# Designing a minibinder against a Bacteroidota glyoxalase

The target is a glyoxalase from Bacteroidota.

Target sequence: MIKGLFETHIEVSNMEEAIAFYSNILNLELAHIDHPRRIAFLWLTPAKKAMLGLWEKPSPIQKRHFAFQCDLEFIRDSAVSWLEKNDLKPYNFLNNGSAEPMVFAWMPAIAIYFDDPDGNSLEFISMLEGQGLPELGVINYVDWLKITETIQKPT

Starting binder: RRLIFRPQFEFEYDGDTYYPFLFDVEEDGEEYLEIFIFKRDGNNRKLVDDEKEYYDVLEDFLN

Co-folded model of the target and the binder:
Amino acid sequence: MIKGLFETHIEVSNMEEAIAFYSNILNLELAHIDHPRRIAFLWLTPAKKAMLGLWEKPSPIQKRHFAFQCDLEFIRDSAVSWLEKNDLKPYNFLNNGSAEPMVFAWMPAIAIYFDDPDGNSLEFISMLEGQGLPELGVINYVDWLKITETIQKPT
Amino acid sequence: RRLIFRPQFEFEYDGDTYYPFLFDVEEDGEEYLEIFIFKRDGNNRKLVDDEKEYYDVLEDFLN
Repeated sequence: MIKGLFETHIEVSNMEEAIAFYSNILNLELAHIDHPRRIAFLWLTPAKKAMLGLWEKPSPIQKRHFAFQCDLEFIRDSAVSWLEKNDLKPYNFLNNGSAEPMVFAWMPAIAIYFDDPDGNSLEFISMLEGQGLPELGVINYVDWLKITETIQKPT
Repeated sequence: RRLIFRPQFEFEYDGDTYYPFLFDVEEDGEEYLEIFIFKRDGNNRKLVDDEKEYYDVLEDFLN
């Protein structure tokens, strides 16, 4: 029946500037531009499996949120520095003044957030191995590792 | 097989707020109780991993 989410869209205030951001900074592949409607379609990796639509609207745009699936190693080791190098401001789910990636213990998954130029909320997320622990809520990655190494057996 | 209990309360010790989490862990057919203690840090919670702080807080929690 339903096999997954194929396409979502966000509003942007300038289609050409948004294309530059999502293609040149985030390295998404431009698939098609509908010039009369002012919509840009970008492939997500792997190509032809999912799409993001950038819909041009007059300011102020209606802000939305979505998440990009990423490698754990990128989020754990590189994403904060990468975002800062590209003049983006990383933040976590708790919005606690730290750029530290946080773990949603119930999934479980590690994530970090940032905004696009129009203020749409973007997210890098990766599933973590192991059993979800919903009672822990949202915790940092180091604490997640300490707990799971204690209570989970290696296979 | 692991039992995970959400804490029924937060508690205060020496001016700070703490949250105990109790886990039943099975190893080699034996069951052990593991107690993790989190400390409030603004809108965050951090695992107490300093040995002295952990046992001081644990002693207070068990009494």

Nothing here is assayed: all structures and effects on binding are computed predictions.

## Round 1: F9D, R45K, K46T

Problem: Binder F9 has no steady contact, R45 hydrogen-bonds to the backbone of target L136, and K46 grazes target E100, N140 and D143. What do these replacements do to the starting design, the first parent?

Solution: Predicted binding is much stronger, and this variant becomes the parent. K45 bonds to the backbones of target L136 and V138, while binder R1 and L3 reach target I151. Lysine may fit the target loop better, but no replacement is tested alone.

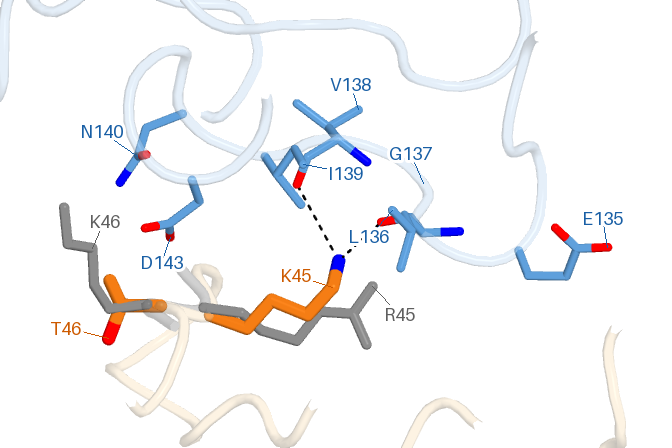
R45K and K46T near target L136, V138 and D143, with old side chains gray, new ones orange and target residues blue. Only one of the repeated predictions is pictured each time, with dashes for its possible hydrogen bonds; the text follows the consensus of the predictions, so the two can differ.

## Round 2: L3M, F38W, K45V

Problem: Binder L3 touches target Q131 and I151, F38 touches target L136, I139, D143 and I147, and K45 bonds to the target loop. What follows from replacing all three?

Solution: Predicted binding is about the same, so the parent stays. The binder sits differently, with M3 on target L136, W38 on target L133, E135 and L136, and V45 at target Q131 and I151. The new contacts may offset the lost ones.

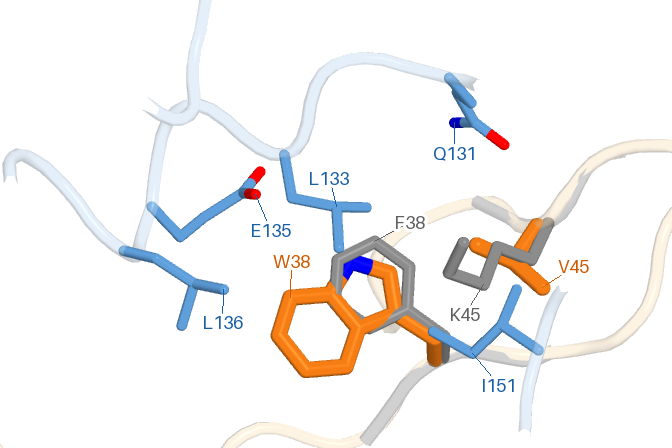
F38W and K45V near target Q131, L136 and I151, with the old binder laid onto the new pose.

## Round 3: F21M, K45R

Problem: Binder F21 rests on target E135 and L136, and K45 bonds to target L136 and V138. How do methionine and arginine compare?

Solution: The modelled interaction gets much weaker; the parent stays. Both new residues keep only target L136. Losing the flat ring, the V138 bond or both may be responsible.

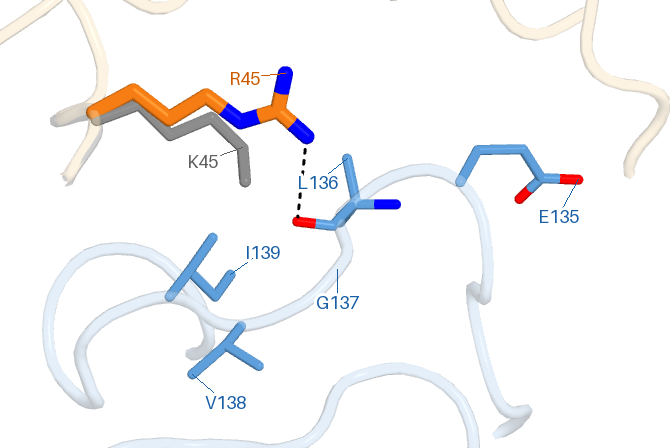
K45R beside target L136 and V138.

## Round 4: L3I, F36M, N44Q

Problem: Binder L3 touches target Q131 and I151, F36 covers target I147, T150 and I151, and N44 meets target L94. What happens when all three change?

Solution: Predicted binding is much weaker, and the parent remains. Q44 keeps target L94, but I3 loses target Q131 and M36 loses target I151. Flexible methionine may cover this nonpolar patch less well than a ring.

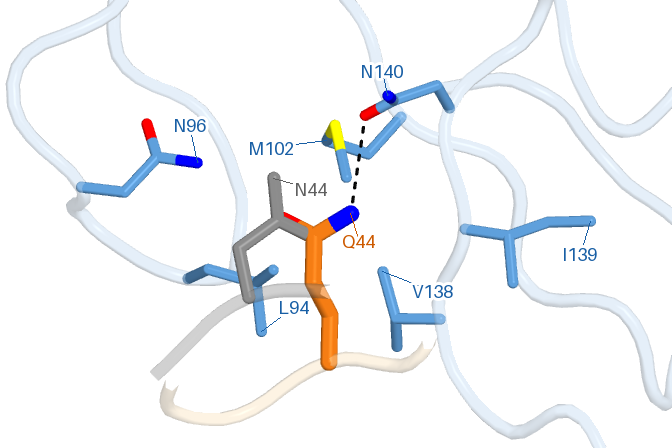
N44Q near target L94 and N96.

## Round 5: F21H, F38M, D49R

Problem: Binder F21 touches target E135 and L136, F38 spans target L136, I139, D143 and I147, and D49 pairs with target K146. What comes of replacing both rings and reversing the charge?

Solution: The parent stays, because predicted binding is weaker. H21 keeps its partners and R49 forms a salt bridge with target D143, but M38 retains only target I139. The lost packing plausibly outweighs any gain.

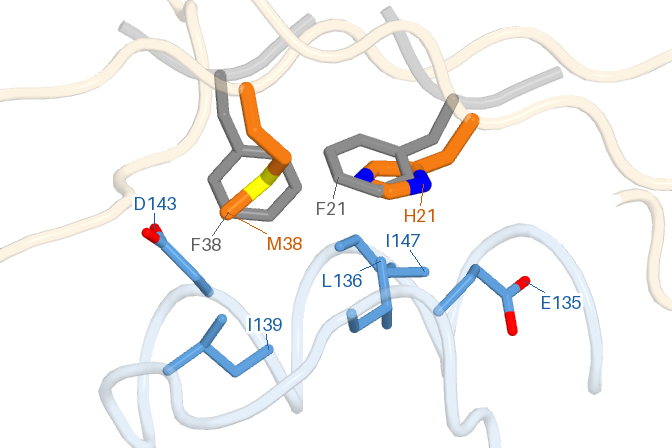
F38M and F21H near target L136, I139 and I147.

## Round 6: F23N, F38L, L47A

Problem: Binder F23 and F38 both touch target L136, while L47 lies against target D143, K146 and I147. How do smaller side chains fare?

Solution: Predicted binding is much weaker, and the variant is dropped. No reliable pose emerges, so its contacts are unknown. Removing so much nonpolar surface probably undermines the interface.

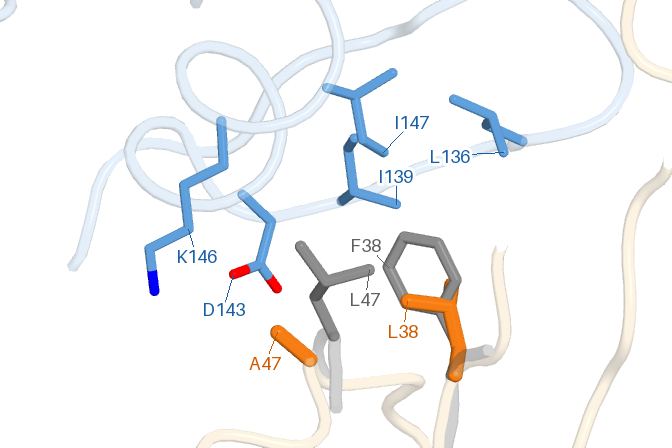
F38L and L47A near target L136 and I147, with the variant laid onto the parent's pose.

## Round 7: D9L, Y32R, L47Y

Problem: Binder D9 and Y32 have no steady contacts; L47 touches target D143, K146 and I147. What do these replacements bring?

Solution: The modelled interaction gets much weaker, leaving the parent in place. Y47 keeps leucine's contacts, and L9 and R32 make none. Binder K45 loses target V138 and binder E34 loses target I151, but the contacts offer no clear cause.

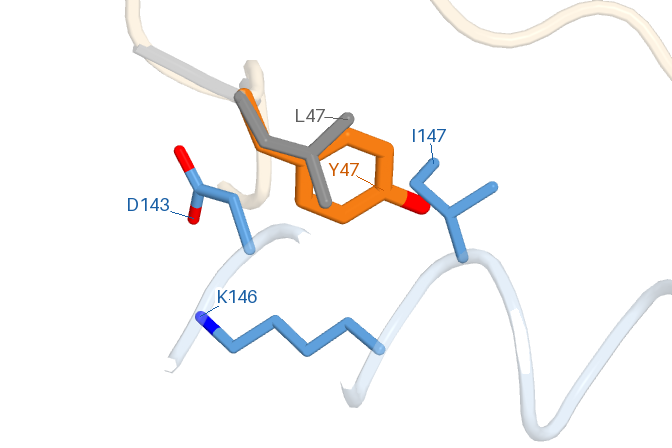
L47Y beside target D143, K146 and I147.

## Round 8: F5N, E34V, K45R

Problem: Binder F5 touches target E135, E34 touches target T150 and I151, and K45 bonds to target L136 and V138. Which way does this combination go?

Solution: Predicted binding is weaker; the parent is kept. N5 retains its partner, but the short V34 only brushes target T150, and R45 again misses target V138. Either loss could contribute.

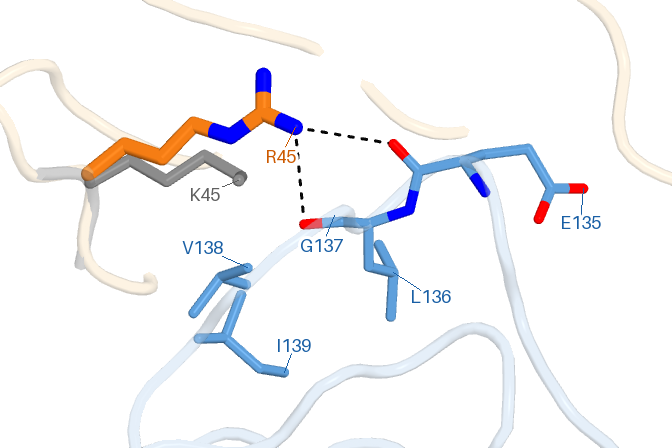
K45R near target L136 and V138.

## Round 9: L3F, F21V, N44I

Problem: Binder L3 touches target Q131 and I151, F21 target E135 and L136, and N44 target L94. What does redistributing nonpolar bulk do?

Solution: The modelled interaction gets weaker, so the parent stands. F3 adds target Q152 and I44 adds target M102 and V138, yet V21 hardly reaches target L136. Valine may be too short, and binder R1 and K45 also lose hydrogen bonds.

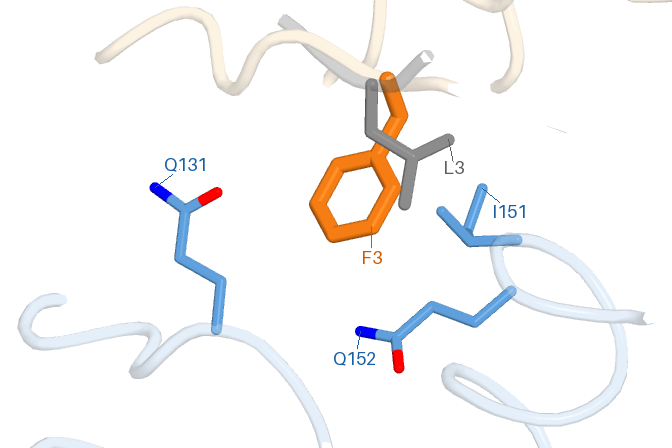
L3F near target Q131, I151 and Q152, with the old binder laid onto the new pose.

## Round 10: E34Q, Y55D

Problem: Binder E34 touches target T150 and I151, while Y55, in the helix, has no steady contact. What does removing one charge and adding another do?

Solution: Predicted binding is stronger, making this the new parent. Q34 keeps the same partners and D55 has none, so contacts do not explain the gain. A neutral amide may be easier to bury beside isoleucine.

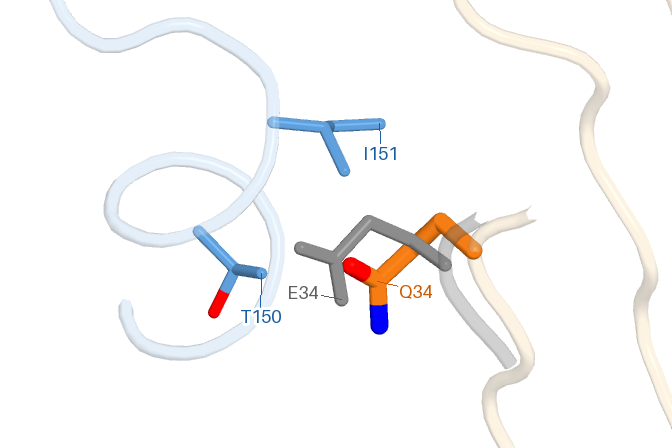
E34Q beside target T150 and I151.

## Round 11: F21Y, D49E

Problem: Binder F21 touches target E135 and L136, and D49 forms a salt bridge with target K146. Do two conservative replacements matter?

Solution: Predicted binding is weaker, and neither is kept. Both retain their partners, but E49 also approaches the like-charged target D143. That repulsion, or tyrosine's added hydroxyl, could be the cost.

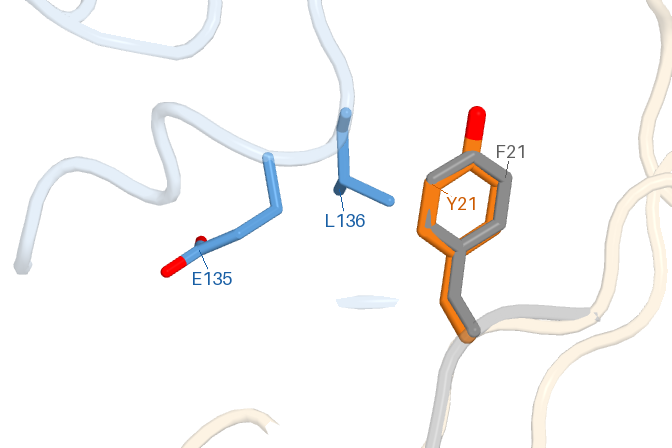
F21Y beside target E135 and L136.

## Round 12: Q8M, F21Y, D49E

Problem: Binder Q8 has no steady contact, F21 meets target E135 and L136, and D49 meets target K146. What happens when Q8M joins the previous pair?

Solution: The modelled interaction again gets weaker than the parent's, and the variant is set aside. M8 makes no lasting contact, and Y21 and E49 behave as before, suggesting that methionine adds little.

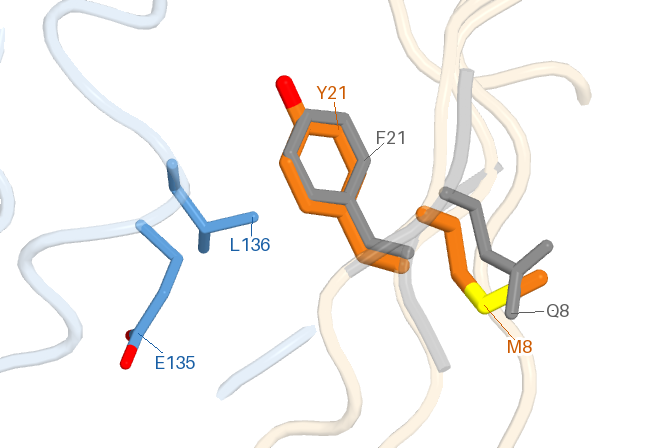
F21Y and Q8M, with target E135 and L136.

## Round 13: Q34V, N43D, K45R

Problem: Binder Q34 touches target T150 and I151, N43 bonds to the backbone of target L94, and K45 to those of target L136 and V138. How do their replacements fare?

Solution: Predicted binding is much weaker; the parent stays. V34 only skims target T150, R45 misses target V138, and D43 loses its contact. Aspartate lacks asparagine's side-chain hydrogen-bond donor, which may explain that last loss.

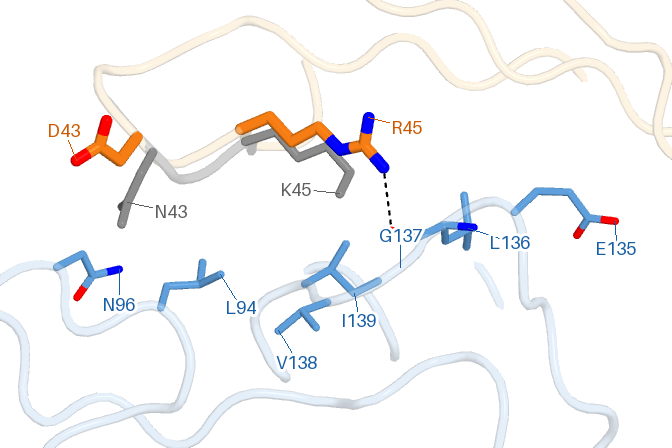
K45R and N43D near target L94, L136 and V138.

## Round 14: E27D, F36H, N44L

Problem: Binder E27 grazes target K153, F36 covers target I147, T150 and I151, and N44 touches target L94. What is the effect of replacing them?

Solution: The modelled interaction gets much weaker, so the parent remains. L44 adds target M102 and V138, but D27 loses contact and H36 loses target I151. Binder N43 and K45 also lose hydrogen bonds, which extra packing apparently cannot repay.

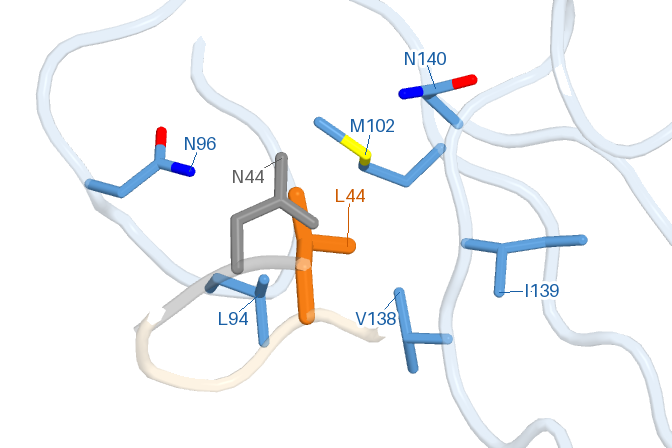
N44L near target L94, M102 and V138.

## Round 15: F5Y, F36W

Problem: Binder F5 touches target E135, and F36 covers target I147, T150 and I151. What do larger aromatics do?

Solution: Predicted binding is much weaker, and the parent is kept. Both retain their partners and W36 adds target K146, although binder Q34 loses target T150. Crowding is possible, but the contacts do not account for so large a drop.

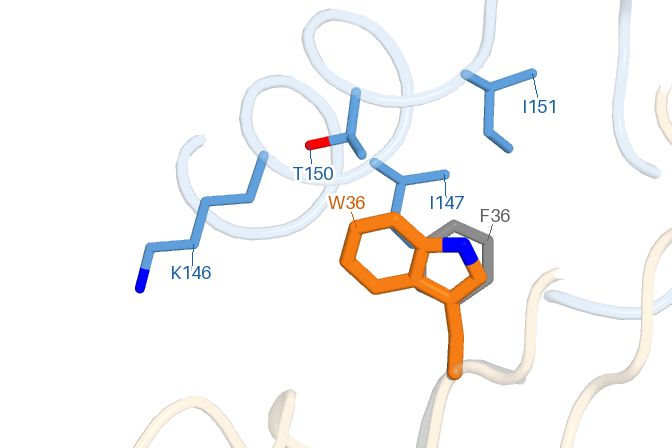
F36W against target K146, I147, T150 and I151.

## Round 16: P7S, F11Q, D49E

Problem: Binder P7 and F11 have no steady contacts, and D49 pairs with target K146. How does D49E fare in this company?

Solution: The modelled interaction gets stronger, and this variant becomes the parent. E49 keeps its salt bridge despite nearby target D143; S7 and Q11 make no steady contact. Binder L3 gains target Q131 and L133, and F23 gains target L136, while Q34 and F36 leave target T150. Serine may relax the strand, since it can donate a backbone hydrogen bond and proline cannot. The result also makes F21Y the likelier liability in rounds 11 and 12.

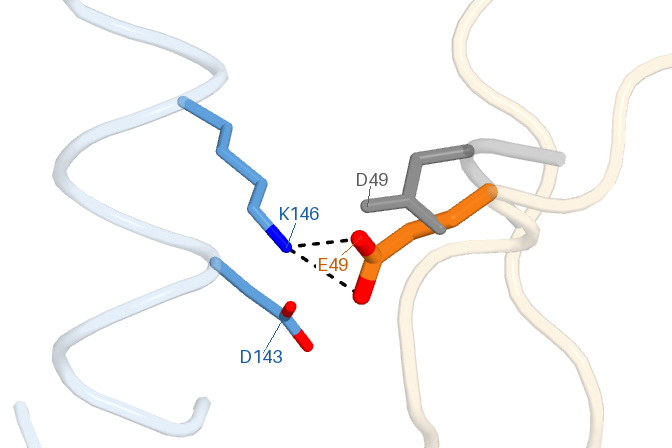
D49E near target D143 and K146.

## Round 17: Q8M, F21Y

Problem: Binder Q8 has no steady contact, and F21 touches target E135 and L136. What does this pair do on the new parent?

Solution: Predicted binding is much weaker; the parent stays. Y21 keeps its partners and M8 has none, but binder F38 loses target L136 and binder N44 its bond to target N140. Every variant with F21Y falls behind, suggesting that the hydroxyl fits poorly.

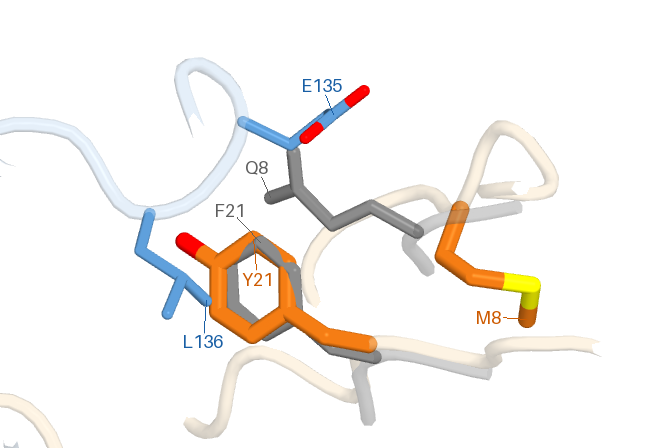
F21Y and Q8M, with target E135 and L136.

## Round 18: L3I, L47V

Problem: Binder L3 touches target Q131 and L133, and L47 touches target D143, K146 and I147. How do beta-branched side chains compare?

Solution: The modelled interaction gets much weaker, and both are discarded. I3 trades target L133 for I151 and Q152, V47 loses target K146, and binder N44 loses target N140. Leucine's shape may suit these sites better.

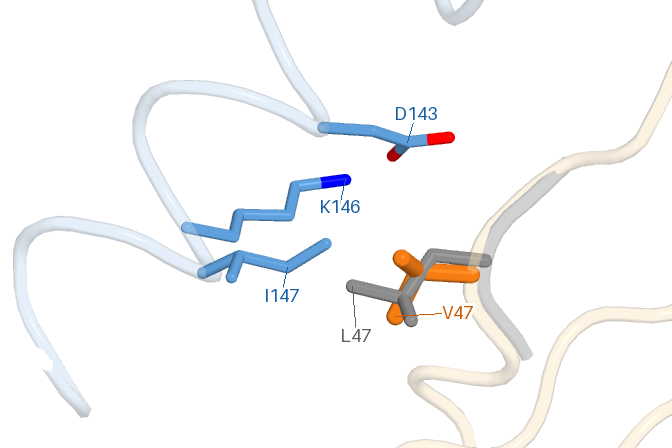
L47V near target D143, K146 and I147.

## Round 19: F36Y, L47A

Problem: Binder F36 touches target I147, and L47 touches target D143, K146 and I147. What follows from enlarging one and trimming the other?

Solution: Predicted binding is weaker, so the parent stays. Y36 keeps its partner, while A47 retains only target D143, backbone bond included. Lost packing may matter, though size alone cannot explain why the valine variant fares worse.

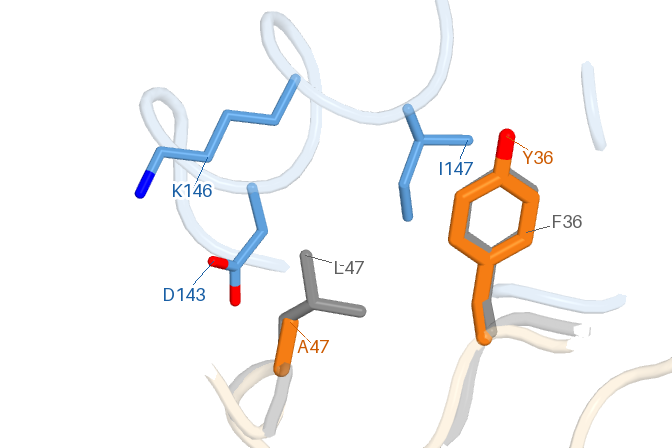
L47A and F36Y near target D143, K146 and I147.

## The final design

The best design comes from round 16 and carries P7S, F9D, F11Q, E34Q, R45K, K46T, D49E and Y55D. Its predicted binding is much stronger than the starting design's, and its interface is modelled with confidence.

Final binder: RRLIFRSQDEQEYDGDTYYPFLFDVEEDGEEYLQIFIFKRDGNNKTLVEDEKEYDDVLEDFLN

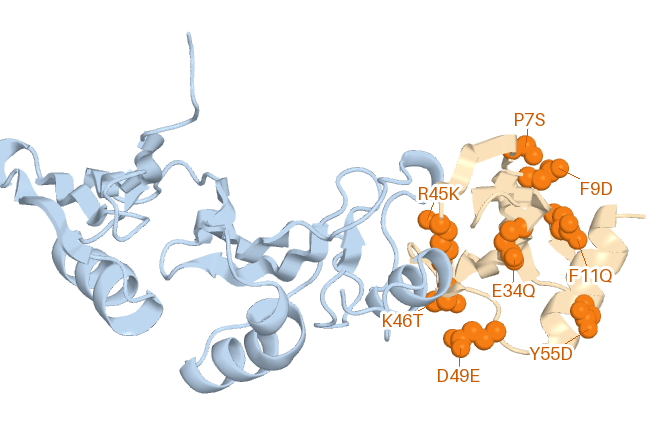
The final complex, with the target pale blue, the binder pale orange and side chains that differ from the start as orange spheres.

## What this target wants

The predictions favor a nonpolar face over target L136, I139 and I147: phenylalanine at binder positions 21, 23, 36 and 38, with leucine at 47. At the edge, binder L3 meets target Q131 and L133, and F5 meets target E135.

Around this core, they favor binder N43 and N44 near target L94 and N140, K45 bonding to the backbone of target L136, and an acid at 49 facing target K146.

They disfavor variants that shrink the core, put tyrosine at 21, restore arginine at 45 or make 44 nonpolar. Extra contacts alone do not ensure stronger predicted binding. Because replacements always come in groups, each preference is an inference.